User: The surface in question is made of two helical stretches and the loops beside them, where small greasy side chains and a couple of aromatic rings sit among many acids. It belongs to a DUF1320 domain-containing protein from Persicobacteraceae. A four-helix minibinder of 94 residues covers it. What are we starting from?
Target sequence: MYITETDLQQHRYPELIDAVSRDDPNFVLANIGRAEREADGYLNQKYDTAELWAQTGEDRDPIVKGLVIDLTLYHIYSVAEEVPIIIRERYDYAKTALKEIRKGETLLTGVPLLADKERDPDPQILYGHRSNRY
Starting binder sequence: SRFRQLKNKIILKMFMIRDLVDDPEVKAMVKDIVEAVLDATPDTIDDIYDKIEDLYDVVDSLAAEAEDSGADEDIIRKLEKALNLLSSLMEELQ

Computed backbone of the complex, before any changes:
Amino acid sequence: MYITETDLQQHRYPELIDAVSRDDPNFVLANIGRAEREADGYLNQKYDTAELWAQTGEDRDPIVKGLVIDLTLYHIYSVAEEVPIIIRERYDYAKTALKEIRKGETLLTGVPLLADKERDPDPQILYGHRSNRY
Amino acid sequence: SRFRQLKNKIILKMFMIRDLVDDPEVKAMVKDIVEAVLDATPDTIDDIYDKIEDLYDVVDSLAAEAEDSGADEDIIRKLEKALNLLSSLMEELQ
């Protein structure tokens, strides 16, 4: 998983995350997975997100990390059938940011574009395009 | 499960109430309820009802005091929201 329980605790609500994880560790993990799949649905139309999700620790894109954390907290609180205003606002902002990234209005650096990978694949597969440069 | 969903609902609403109500007694009672919920089983979860009812009474007293003193509307709104969360939990635990 790209986001960890430790990331949630260090970001916000360490006592809350500790409490809900202690009885049911799958609850937090399931909501992280839901948030990652939700974010991937926006990003995978323009980016090779397999490489994005393989990033760990400090190599992770800080924008994507923050957006997935905010999505995760929203889904956790949804079980209470009421979501604090600050959590809903951060969720709405995260969804807007993901839409802007999908549209190309905001660019992720360090994550390969699908168009770039299609344009410059293995030279043997894309014969002729690079042969004249050597 | 339904029981794990109930525990998570109680825990989440307790942390919401702690954030809504800036009061040391409320914070201490929230902590006590969360610990009791973590130790609860399907056979003992009904014991949490009395603790939630006690917290309701404390928050209700704070809301009455805030209204009588003419406190800021935002403070009164937060106290009333906390009471609604507690009422919802008490109904579910009956």
């Amino acid at each position: 998983m790209y986001i960890t329980e430790t990331d949630l605790q260090q970001h916000r609500y360490p006592e809350l995350i500790d409490a809900v994880s202690r009885d049911d560790p799958n609850f937090v993990l399931a909501n992280i997975g839901r948030a990652e799949r939700e974010a991937d649905g926006y990003l995978n139309q323009k980016y090779d997100t397999a490489e994005l999700w393989a990033q760990t620790g400090e190599d992770r894109d800080p924008i994507v990390k923050g957006l997935v954390i905010d999505l995760t907290l929203y889904h956790i609180y949804s079980v209470a059938e009421e979501v604090p205003i600050i959590i809903r606002e951060r969720y709405d902002y995260a969804k807007t940011a993901l839409k802007e990234i999908r549209k190309g209005e905001t660019l992720l650096t360090g994550v390969p574009l699908l168009a770039d990978k299609e344009r410059d694949p293995d030279p043997q597969i894309l014969y002729g395009h690079r042969s004249n440069r050597y | 499960s339904r029981f794990r969903q109930l525990k998570n609902k109680i825990i989440l609403k307790m942390f919401m109430i702690r954030d809504l109500v800036d009061d040391p007694e409320v914070k201490a009672m929230v902590k006590d309820i969360v610990e009791a919920v973590l130790d609860a089983t399907p056979d003992t979860i009904d014991d949490i009802y009395d603790k939630i009812e006690d917290l309701y009474d404390v928050v209700d007293s704070l809301a009455a005091e805030a209204e009588d003193s003419g406190a800021d509307e935002d403070i009164i709104r937060k106290l009333e929201k906390a009471l609604n969360l507690l009422s919802s939990l008490m109904e579910e635990l009956q």

Reply: Everything said here about structure or binding is computed, not measured, so whether any of these designs really binds is unknown. In the starting model, the binder's helix 1 does most of the work. Its Ile11, Leu12, Phe15 and Met16 cover the target's Leu16, Val20, Tyr77, Val79 and Ala80, while its lysines and arginines pair with the target's acids. Helices 2 and 4 add contacts at the edges.

User: Take a mutant with tryptophan in place of Ile11, tryptophan in place of Lys13 and glutamine in place of Phe15. Ile11 rests on the target's Val20, Lys13 on Ala80, and Phe15 on Glu15 and Leu16. Is it an improvement or a regression over the parent sequence?

Reply: A regression, and a large one by prediction; the parent sequence stays. The model settles on no reliable placement for the three new side chains. Two bulky rings arrive as one is lost, which may upset the packing, but the mutations can't be judged separately.

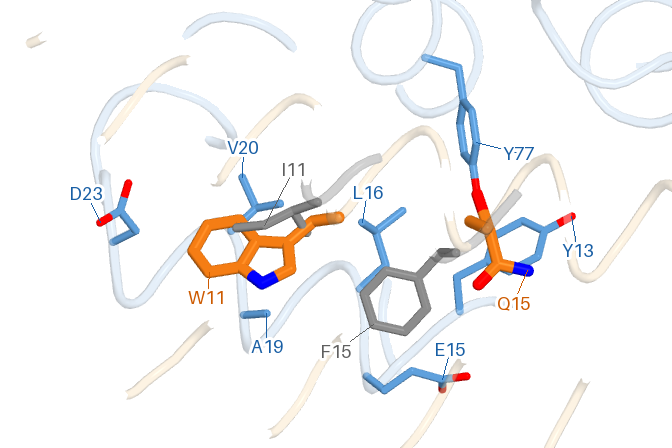
Tryptophan in place of Ile11 and glutamine in place of Phe15, with the old side chains in gray, the new in orange and target residues in blue, including Leu16, Val20 and Tyr77. Throughout, dashed lines are the polar contacts of just the one model drawn; only those that persist from model to model count as bonds in the text.

User: Next, aspartate in place of Lys13 and phenylalanine in place of Leu85. Lys13 lies against the target's Ala80, and Leu85, on helix 4, only grazes Glu82. Would this pair be considered affinity-maturing?

Reply: No, it is predicted to erode affinity severely, and the parent sequence is kept. Asp13 hydrogen-bonds to the backbone of the target's Glu81 but also sits near that residue's negative charge. Phe85 rests on Glu81 and Glu82, and the binder's Ser88 gains a hydrogen bond to Glu81. Placing an acid beside an acid is a plausible cost, though the phenylalanine may share the blame.

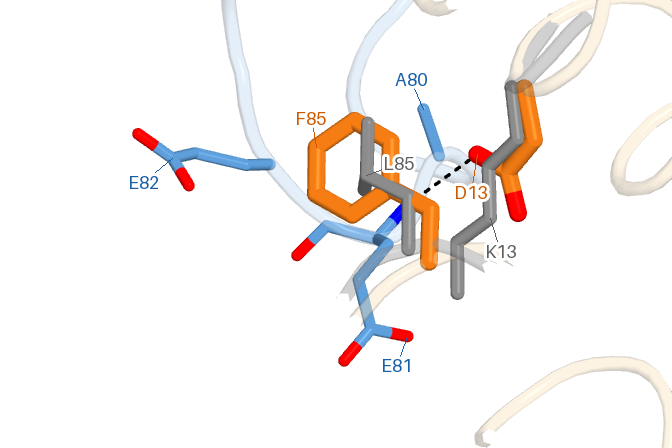
Aspartate in place of Lys13 and phenylalanine in place of Leu85, near the target's Ala80, Glu81 and Glu82.

User: What about asparagine in place of Lys9, tyrosine in place of Ile11 and isoleucine in place of Glu35? Lys9 forms a salt bridge with the target's Glu81, Ile11 covers Val20, and Glu35, on helix 2, forms a salt bridge with Arg22. Would the mutant bind the target any differently from the parent sequence?

Reply: Yes, far more weakly, according to the prediction, so the parent sequence is unchanged. None of the three new residues has a trustworthy position in the model. Two charged partners are removed at once, which probably hurts, but tyrosine at position 11 changes too and the effects can't be separated.

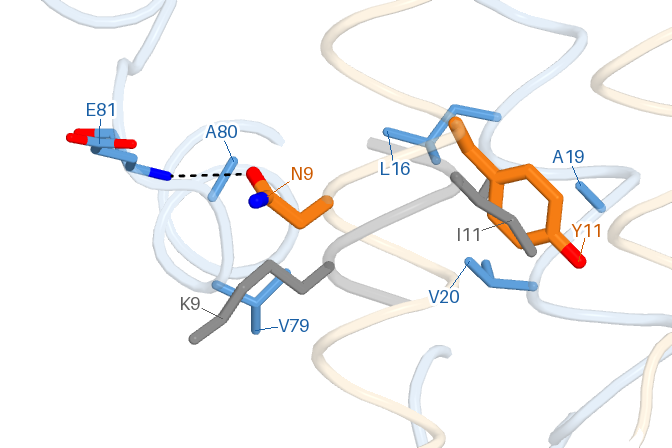
Tyrosine in place of Ile11 and asparagine in place of Lys9, with the target's Val20, Ala80 and Glu81 among the residues drawn.

User: Now tryptophan in place of Met16 and lysine in place of Asp19. Met16 nestles against the target's Tyr77 and Pro84; Asp19 makes slight contact with Tyr13. Improvement or regression?

Reply: A regression, again predicted to be large, and the parent sequence remains. The new side chains can't be placed with confidence. Tryptophan is much bulkier than methionine and may not fit the same space, but the charge reversal at position 19 came with it, so the cause stays open.

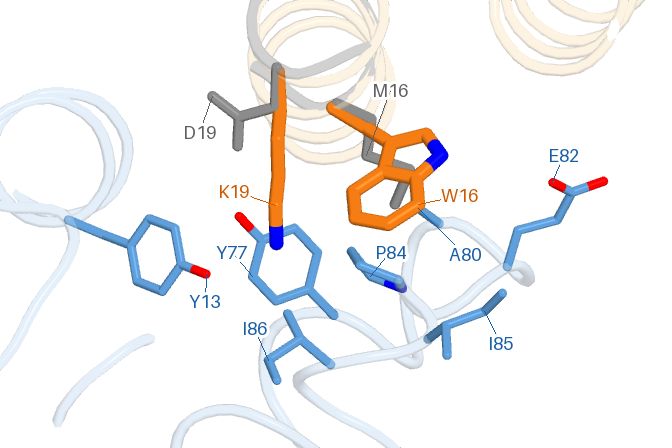
Tryptophan in place of Met16 and lysine in place of Asp19, laid onto the earlier design's pose near the target's Tyr13, Tyr77 and Pro84.

User: Consider valine in place of Arg4 and isoleucine in place of Lys7. Arg4 packs against the target's Asp24 and forms a salt bridge with it; Lys7 does the same with Asp23. Does this mutant mature affinity?

Reply: No, the prediction is that it erodes affinity, and the parent sequence stands. Val4 still touches Asp24 and Ile7 still touches Asp23, but both salt bridges are gone. The likely reason is that greasy side chains can't balance the charge of two acids.

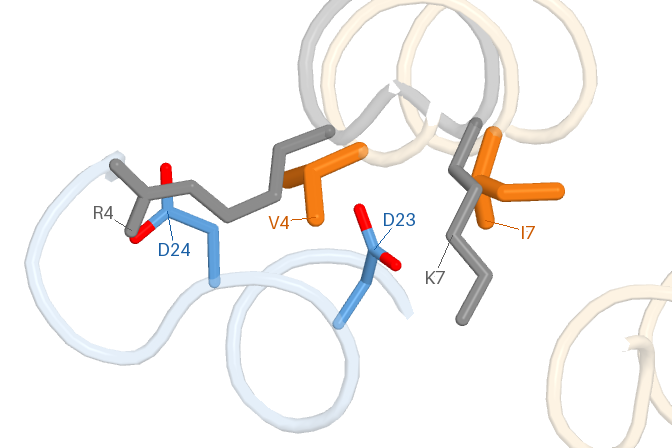
Valine in place of Arg4 and isoleucine in place of Lys7, facing the target's Asp23 and Asp24.

User: Suppose only Arg4 changes, to lysine. Does the mutant bind any differently from the parent sequence, given that Arg4 has that salt bridge with the target's Asp24?

Reply: No, essentially no differently, as far as the prediction can tell, and the mutation is not carried forward. Lys4 makes only light contact with Asp23 and Asp24. Keeping a positive charge near these acids may be enough to hold affinity level.

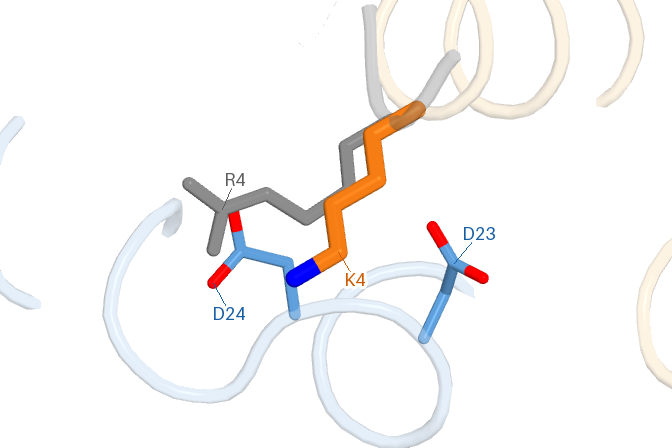
Lysine in place of Arg4, close to the target's Asp23 and Asp24.

User: And alanine in place of Leu85, the helix 4 residue that just brushes the target's Glu82?

Reply: In predicted binding it is a regression from the parent sequence, which is retained. Ala85 has no lasting contact with the target, and the binder's Leu12 loses its packing on Ala80. With a single mutation, the drop belongs to this position: the smaller side chain probably leaves a gap at the edge.

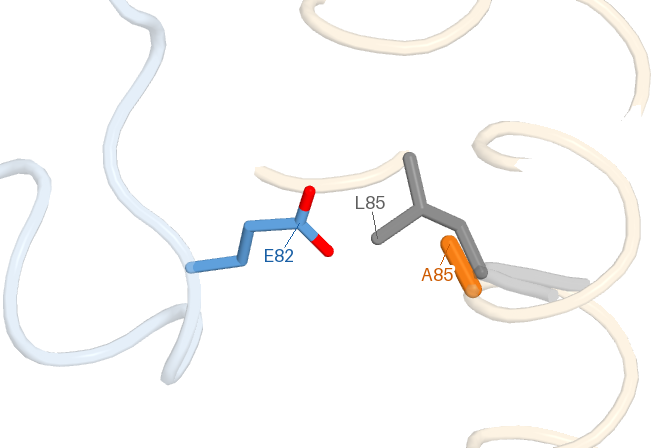
Alanine in place of Leu85, beside the target's Glu82.

User: Try asparagine in place of Lys7 with isoleucine in place of Leu85. Lys7 packs on the target's Asp23 and forms a salt bridge with it, and Leu85 lightly touches Glu82. Is that pair affinity-maturing?

Reply: No, affinity is predicted to stay flat, and the parent sequence is not replaced. Asn7 still packs on Asp23 and now hydrogen-bonds to it, while Ile85 keeps the light touch on Glu82. Nearby, Asn8 and Leu12 gain contact with Val20, and Ile11 with Asp23. A polar side chain that can still bond to the acid may partly stand in for the lost charge.

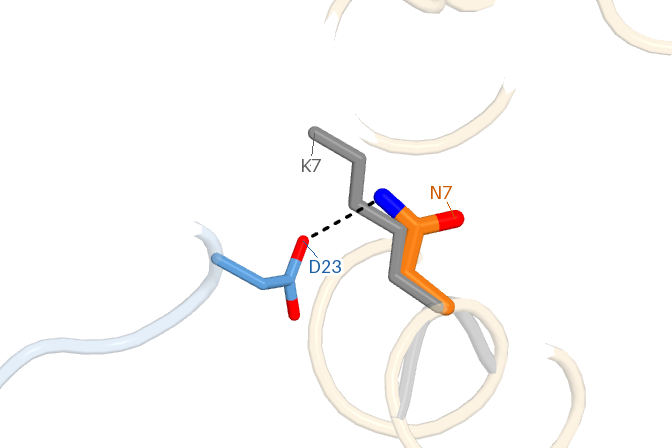
Asparagine in place of Lys7, next to the target's Asp23.

User: Move to helix 2, with histidine in place of Leu38, which packs on the target's Ala19 and Arg22. Does this change how well the binder is expected to hold the target?

Reply: Yes, it is predicted to bind more strongly, and this mutant becomes the parent sequence. His38 keeps the contacts with Ala19 and Arg22, and adds packing and a hydrogen bond to Asp23. Asn8 and Leu12 now reach Val20 and Leu85 packs on Glu82, though Arg4 loses its salt bridge with Asp24. The likely gain is a polar partner for Asp23, which leucine can't provide.

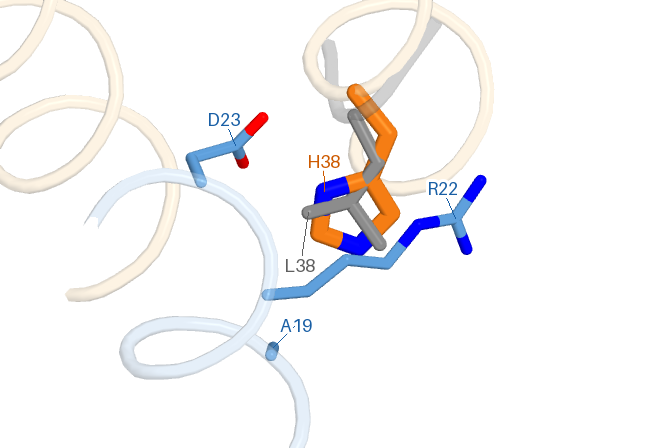
Histidine in place of Leu38, with the target's Ala19, Arg22 and Asp23.

User: On that new parent sequence, put lysine in place of Arg4 and valine in place of Leu12. Arg4 now only packs on the target's Asp24, while Leu12 spans Leu16, Val20, Ile76, Tyr77, Val79 and Ala80. Improvement or regression?

Reply: An improvement by prediction, so both mutations are carried forward. Lys4 still packs on Asp24. Val12 keeps only Tyr77 and Val79, and Leu85 loses its packing on Glu82. Asn8 leaves Val20 but packs on Phe27 and hydrogen-bonds to Asp24. The contact changes don't clearly explain the gain, and neither mutation can claim it alone.

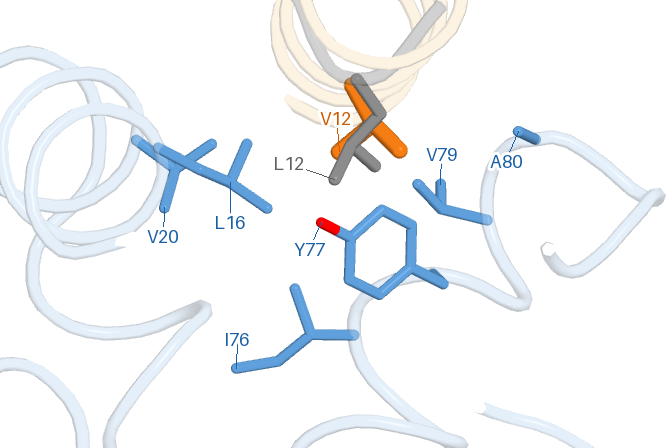
Valine in place of Leu12, with the target's Leu16, Val20, Tyr77 and Val79 among the residues drawn.

User: Next comes tyrosine in place of Lys13, glutamate in place of Ala64 and leucine in place of Ile76. Lys13 packs on the target's Ala80; the binder's Ala64 and Ile76 have no steady contact with the target. Would this be affinity-maturing?

Reply: No, it is predicted to erode affinity, and the parent sequence holds. Tyr13 still packs on Ala80, and Met16 now joins it there, but Lys9 loses its salt bridge with Glu81. That loss may contribute, though the two mutations away from the target could matter as well.

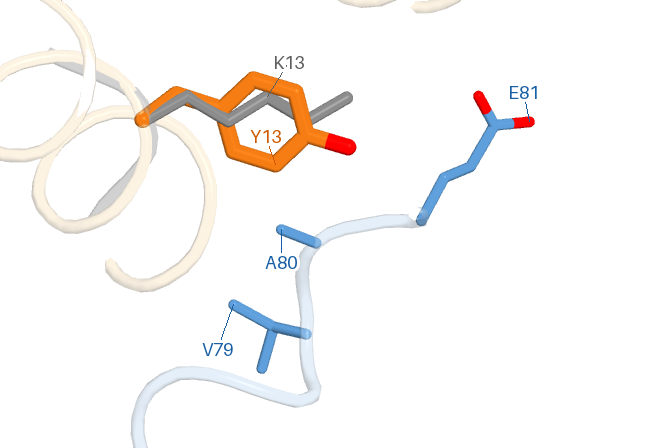
Tyrosine in place of Lys13, by the target's Val79, Ala80 and Glu81.

User: How about lysine in place of Arg18, which forms a salt bridge with the target's Glu15? Any difference in binding?

Reply: Essentially none is predicted, and the parent sequence is kept as it was. Lys18 forms the same salt bridge with Glu15. Either positive side chain seems to serve here.

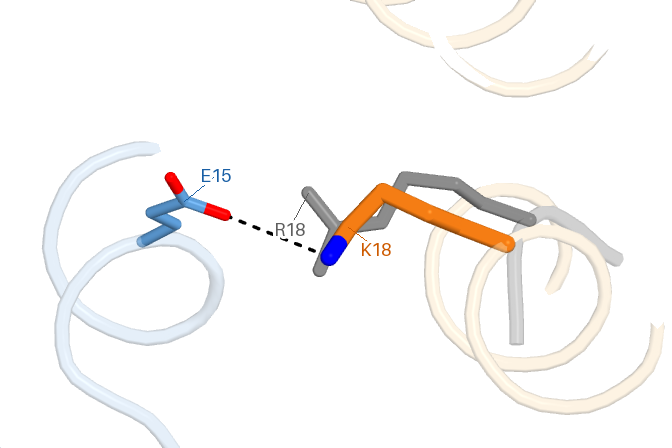
Lysine in place of Arg18, opposite the target's Glu15.

User: Now leucine in place of Gln5, phenylalanine in place of Lys13 and glutamate in place of Ala64. Gln5 barely reaches the target's Val79, Lys13 packs on Ala80, and Ala64 is clear of the target. Better or worse than the parent sequence?

Reply: A regression, on the prediction, and nothing is carried forward. Leu5 still only skims Val79, Phe13 still packs on Ala80, and Glu64 finds no steady partner. The contacts hardly change, so they don't explain the drop.

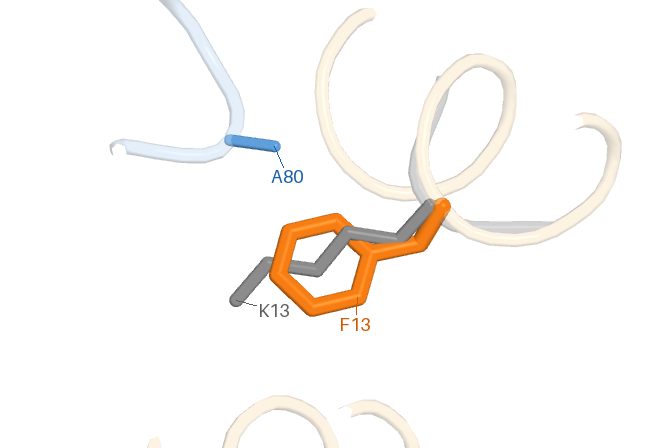
Phenylalanine in place of Lys13, against the target's Ala80.

User: Consider asparagine in place of Phe15, whose ring packs on the target's Glu15, Leu16 and Ala19. Does that mature affinity?

Reply: No, it is predicted to erode it, and the parent sequence stays. Asn15 keeps Leu16 and gains a hydrogen bond to Tyr77, but gives up Glu15 and Ala19. The small polar side chain probably can't replace the ring's greasy contact.

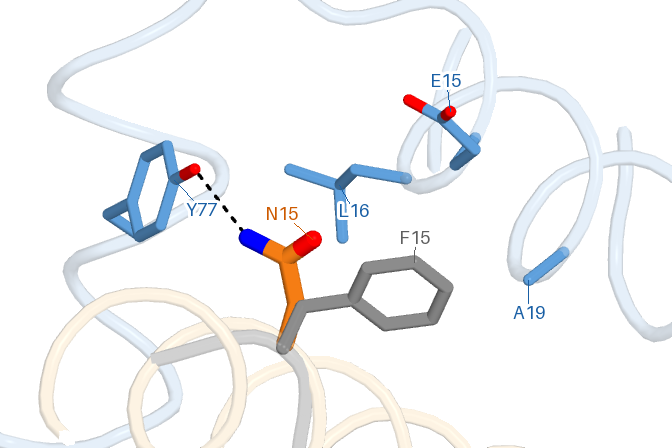
Asparagine in place of Phe15, with the target's Glu15, Leu16, Ala19 and Tyr77.

User: Then isoleucine in place of Asn8, tyrosine in place of Lys13 and glutamate in place of Val37. Asn8 packs on the target's Phe27 and hydrogen-bonds to Asp24, Lys13 packs on Ala80, and Val37 slightly touches Asp23. Does this mutant bind differently?

Reply: Yes, more strongly, according to the prediction, and all three mutations enter the parent sequence. Ile8 packs on Val20 and Phe27, Tyr13 stays on Ala80, Ile11 reaches Asp23, and His38 adds a hydrogen bond to Arg22. Against that, Lys7 and Lys9 lose their salt bridges, Phe15 loses Ala19, and Glu37 sits near the like charge of Asp23. Greasy contact from Ile8 may help, but the trio can't be split.

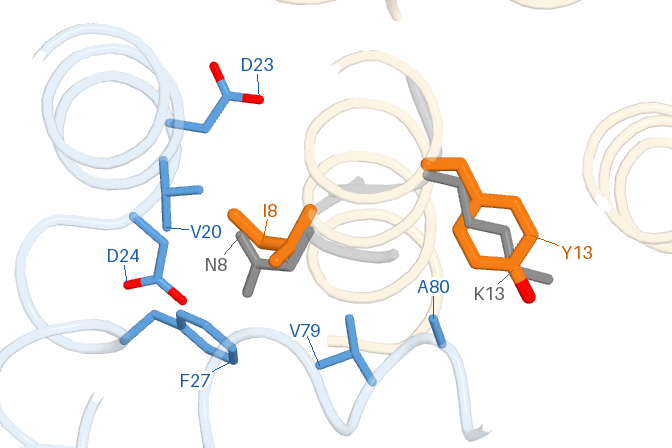
Isoleucine in place of Asn8 and tyrosine in place of Lys13, with the target's Val20, Phe27 and Ala80 among the residues drawn.

User: From there, lysine in place of Arg18 and arginine in place of His38. Arg18 has its salt bridge with the target's Glu15; His38 packs on Arg22 and hydrogen-bonds to Arg22 and Asp23. Improvement or regression?

Reply: A predicted regression, leaving the parent sequence in place. Lys18 keeps its salt bridge, but Arg38 loses the hydrogen bonds and sits near the like charge of Arg22. That repulsion is the likelier cause, since lysine at 18 made no difference alone in an earlier background.

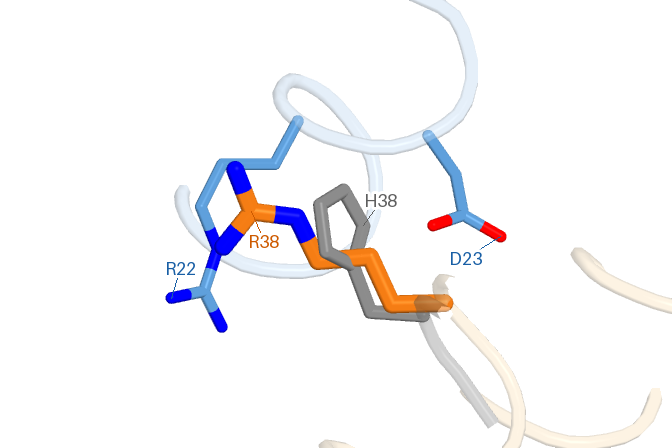
Arginine in place of His38, near the target's Arg22 and Asp23.

User: What of alanine in place of Ile75 and lysine in place of Met90, two helix 4 residues with no steady contact with the target?

Reply: Affinity is predicted to stay flat, so the parent sequence is not changed. Neither new residue gains a steady contact, which fits the lack of effect.

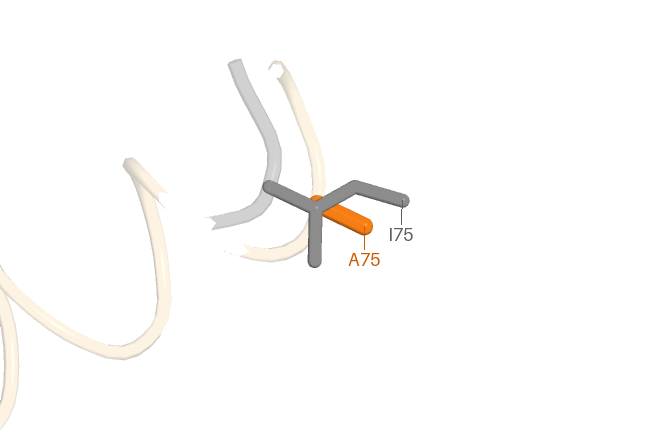
Alanine in place of Ile75, with no target residue close enough to be drawn.

User: Which sequence is the overall best, then?

Reply: The mutant that brought in Ile8, Tyr13 and Glu37, which also carries Lys4, Val12 and His38. It is predicted to bind far better than the starting design, with a confidently modelled interface.
Final binder sequence: SRFKQLKIKIIVYMFMIRDLVDDPEVKAMVKDIVEAEHDATPDTIDDIYDKIEDLYDVVDSLAAEAEDSGADEDIIRKLEKALNLLSSLMEELQ

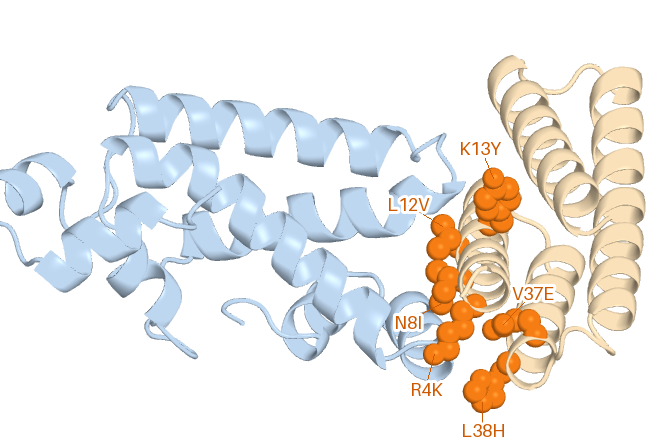
The whole final complex, with the target in pale blue, the binder in pale orange and the side chains that differ from the start as orange spheres.

User: So what does this target want from a binder?

Reply: The predictions favor a greasy stripe along helix 1. Phe15 should stay aromatic rather than become a small polar residue, the clearest lesson there. Ile11 and Met16 are best left alone, although their bulky replacements failed only in company. Isoleucine at 8 and valine at 12 look favorable, each with the same doubt.

Around that stripe, charge and polarity should answer the target. A positive residue at 18 suits Glu15, and lysine serves as well as arginine at 4, near Asp23 and Asp24. Lys81 pairs with Glu82 in the final model but was never varied. On helix 2, histidine at 38 is the best-supported single change, between Arg22 and Asp23, whereas arginine there probably repels Arg22. On helix 4, keep a side chain larger than alanine at 85.

Avoid stripping the positive charges facing Asp23 and Asp24 together, or adding an acid at 13 near Glu81. Tyrosine at 13 remains unsettled, since it appears in both a weaker and a stronger mutant. Glu37 is a caution too: it came with a gain despite an unfavorable neighbor, so contacts alone don't tell the whole story.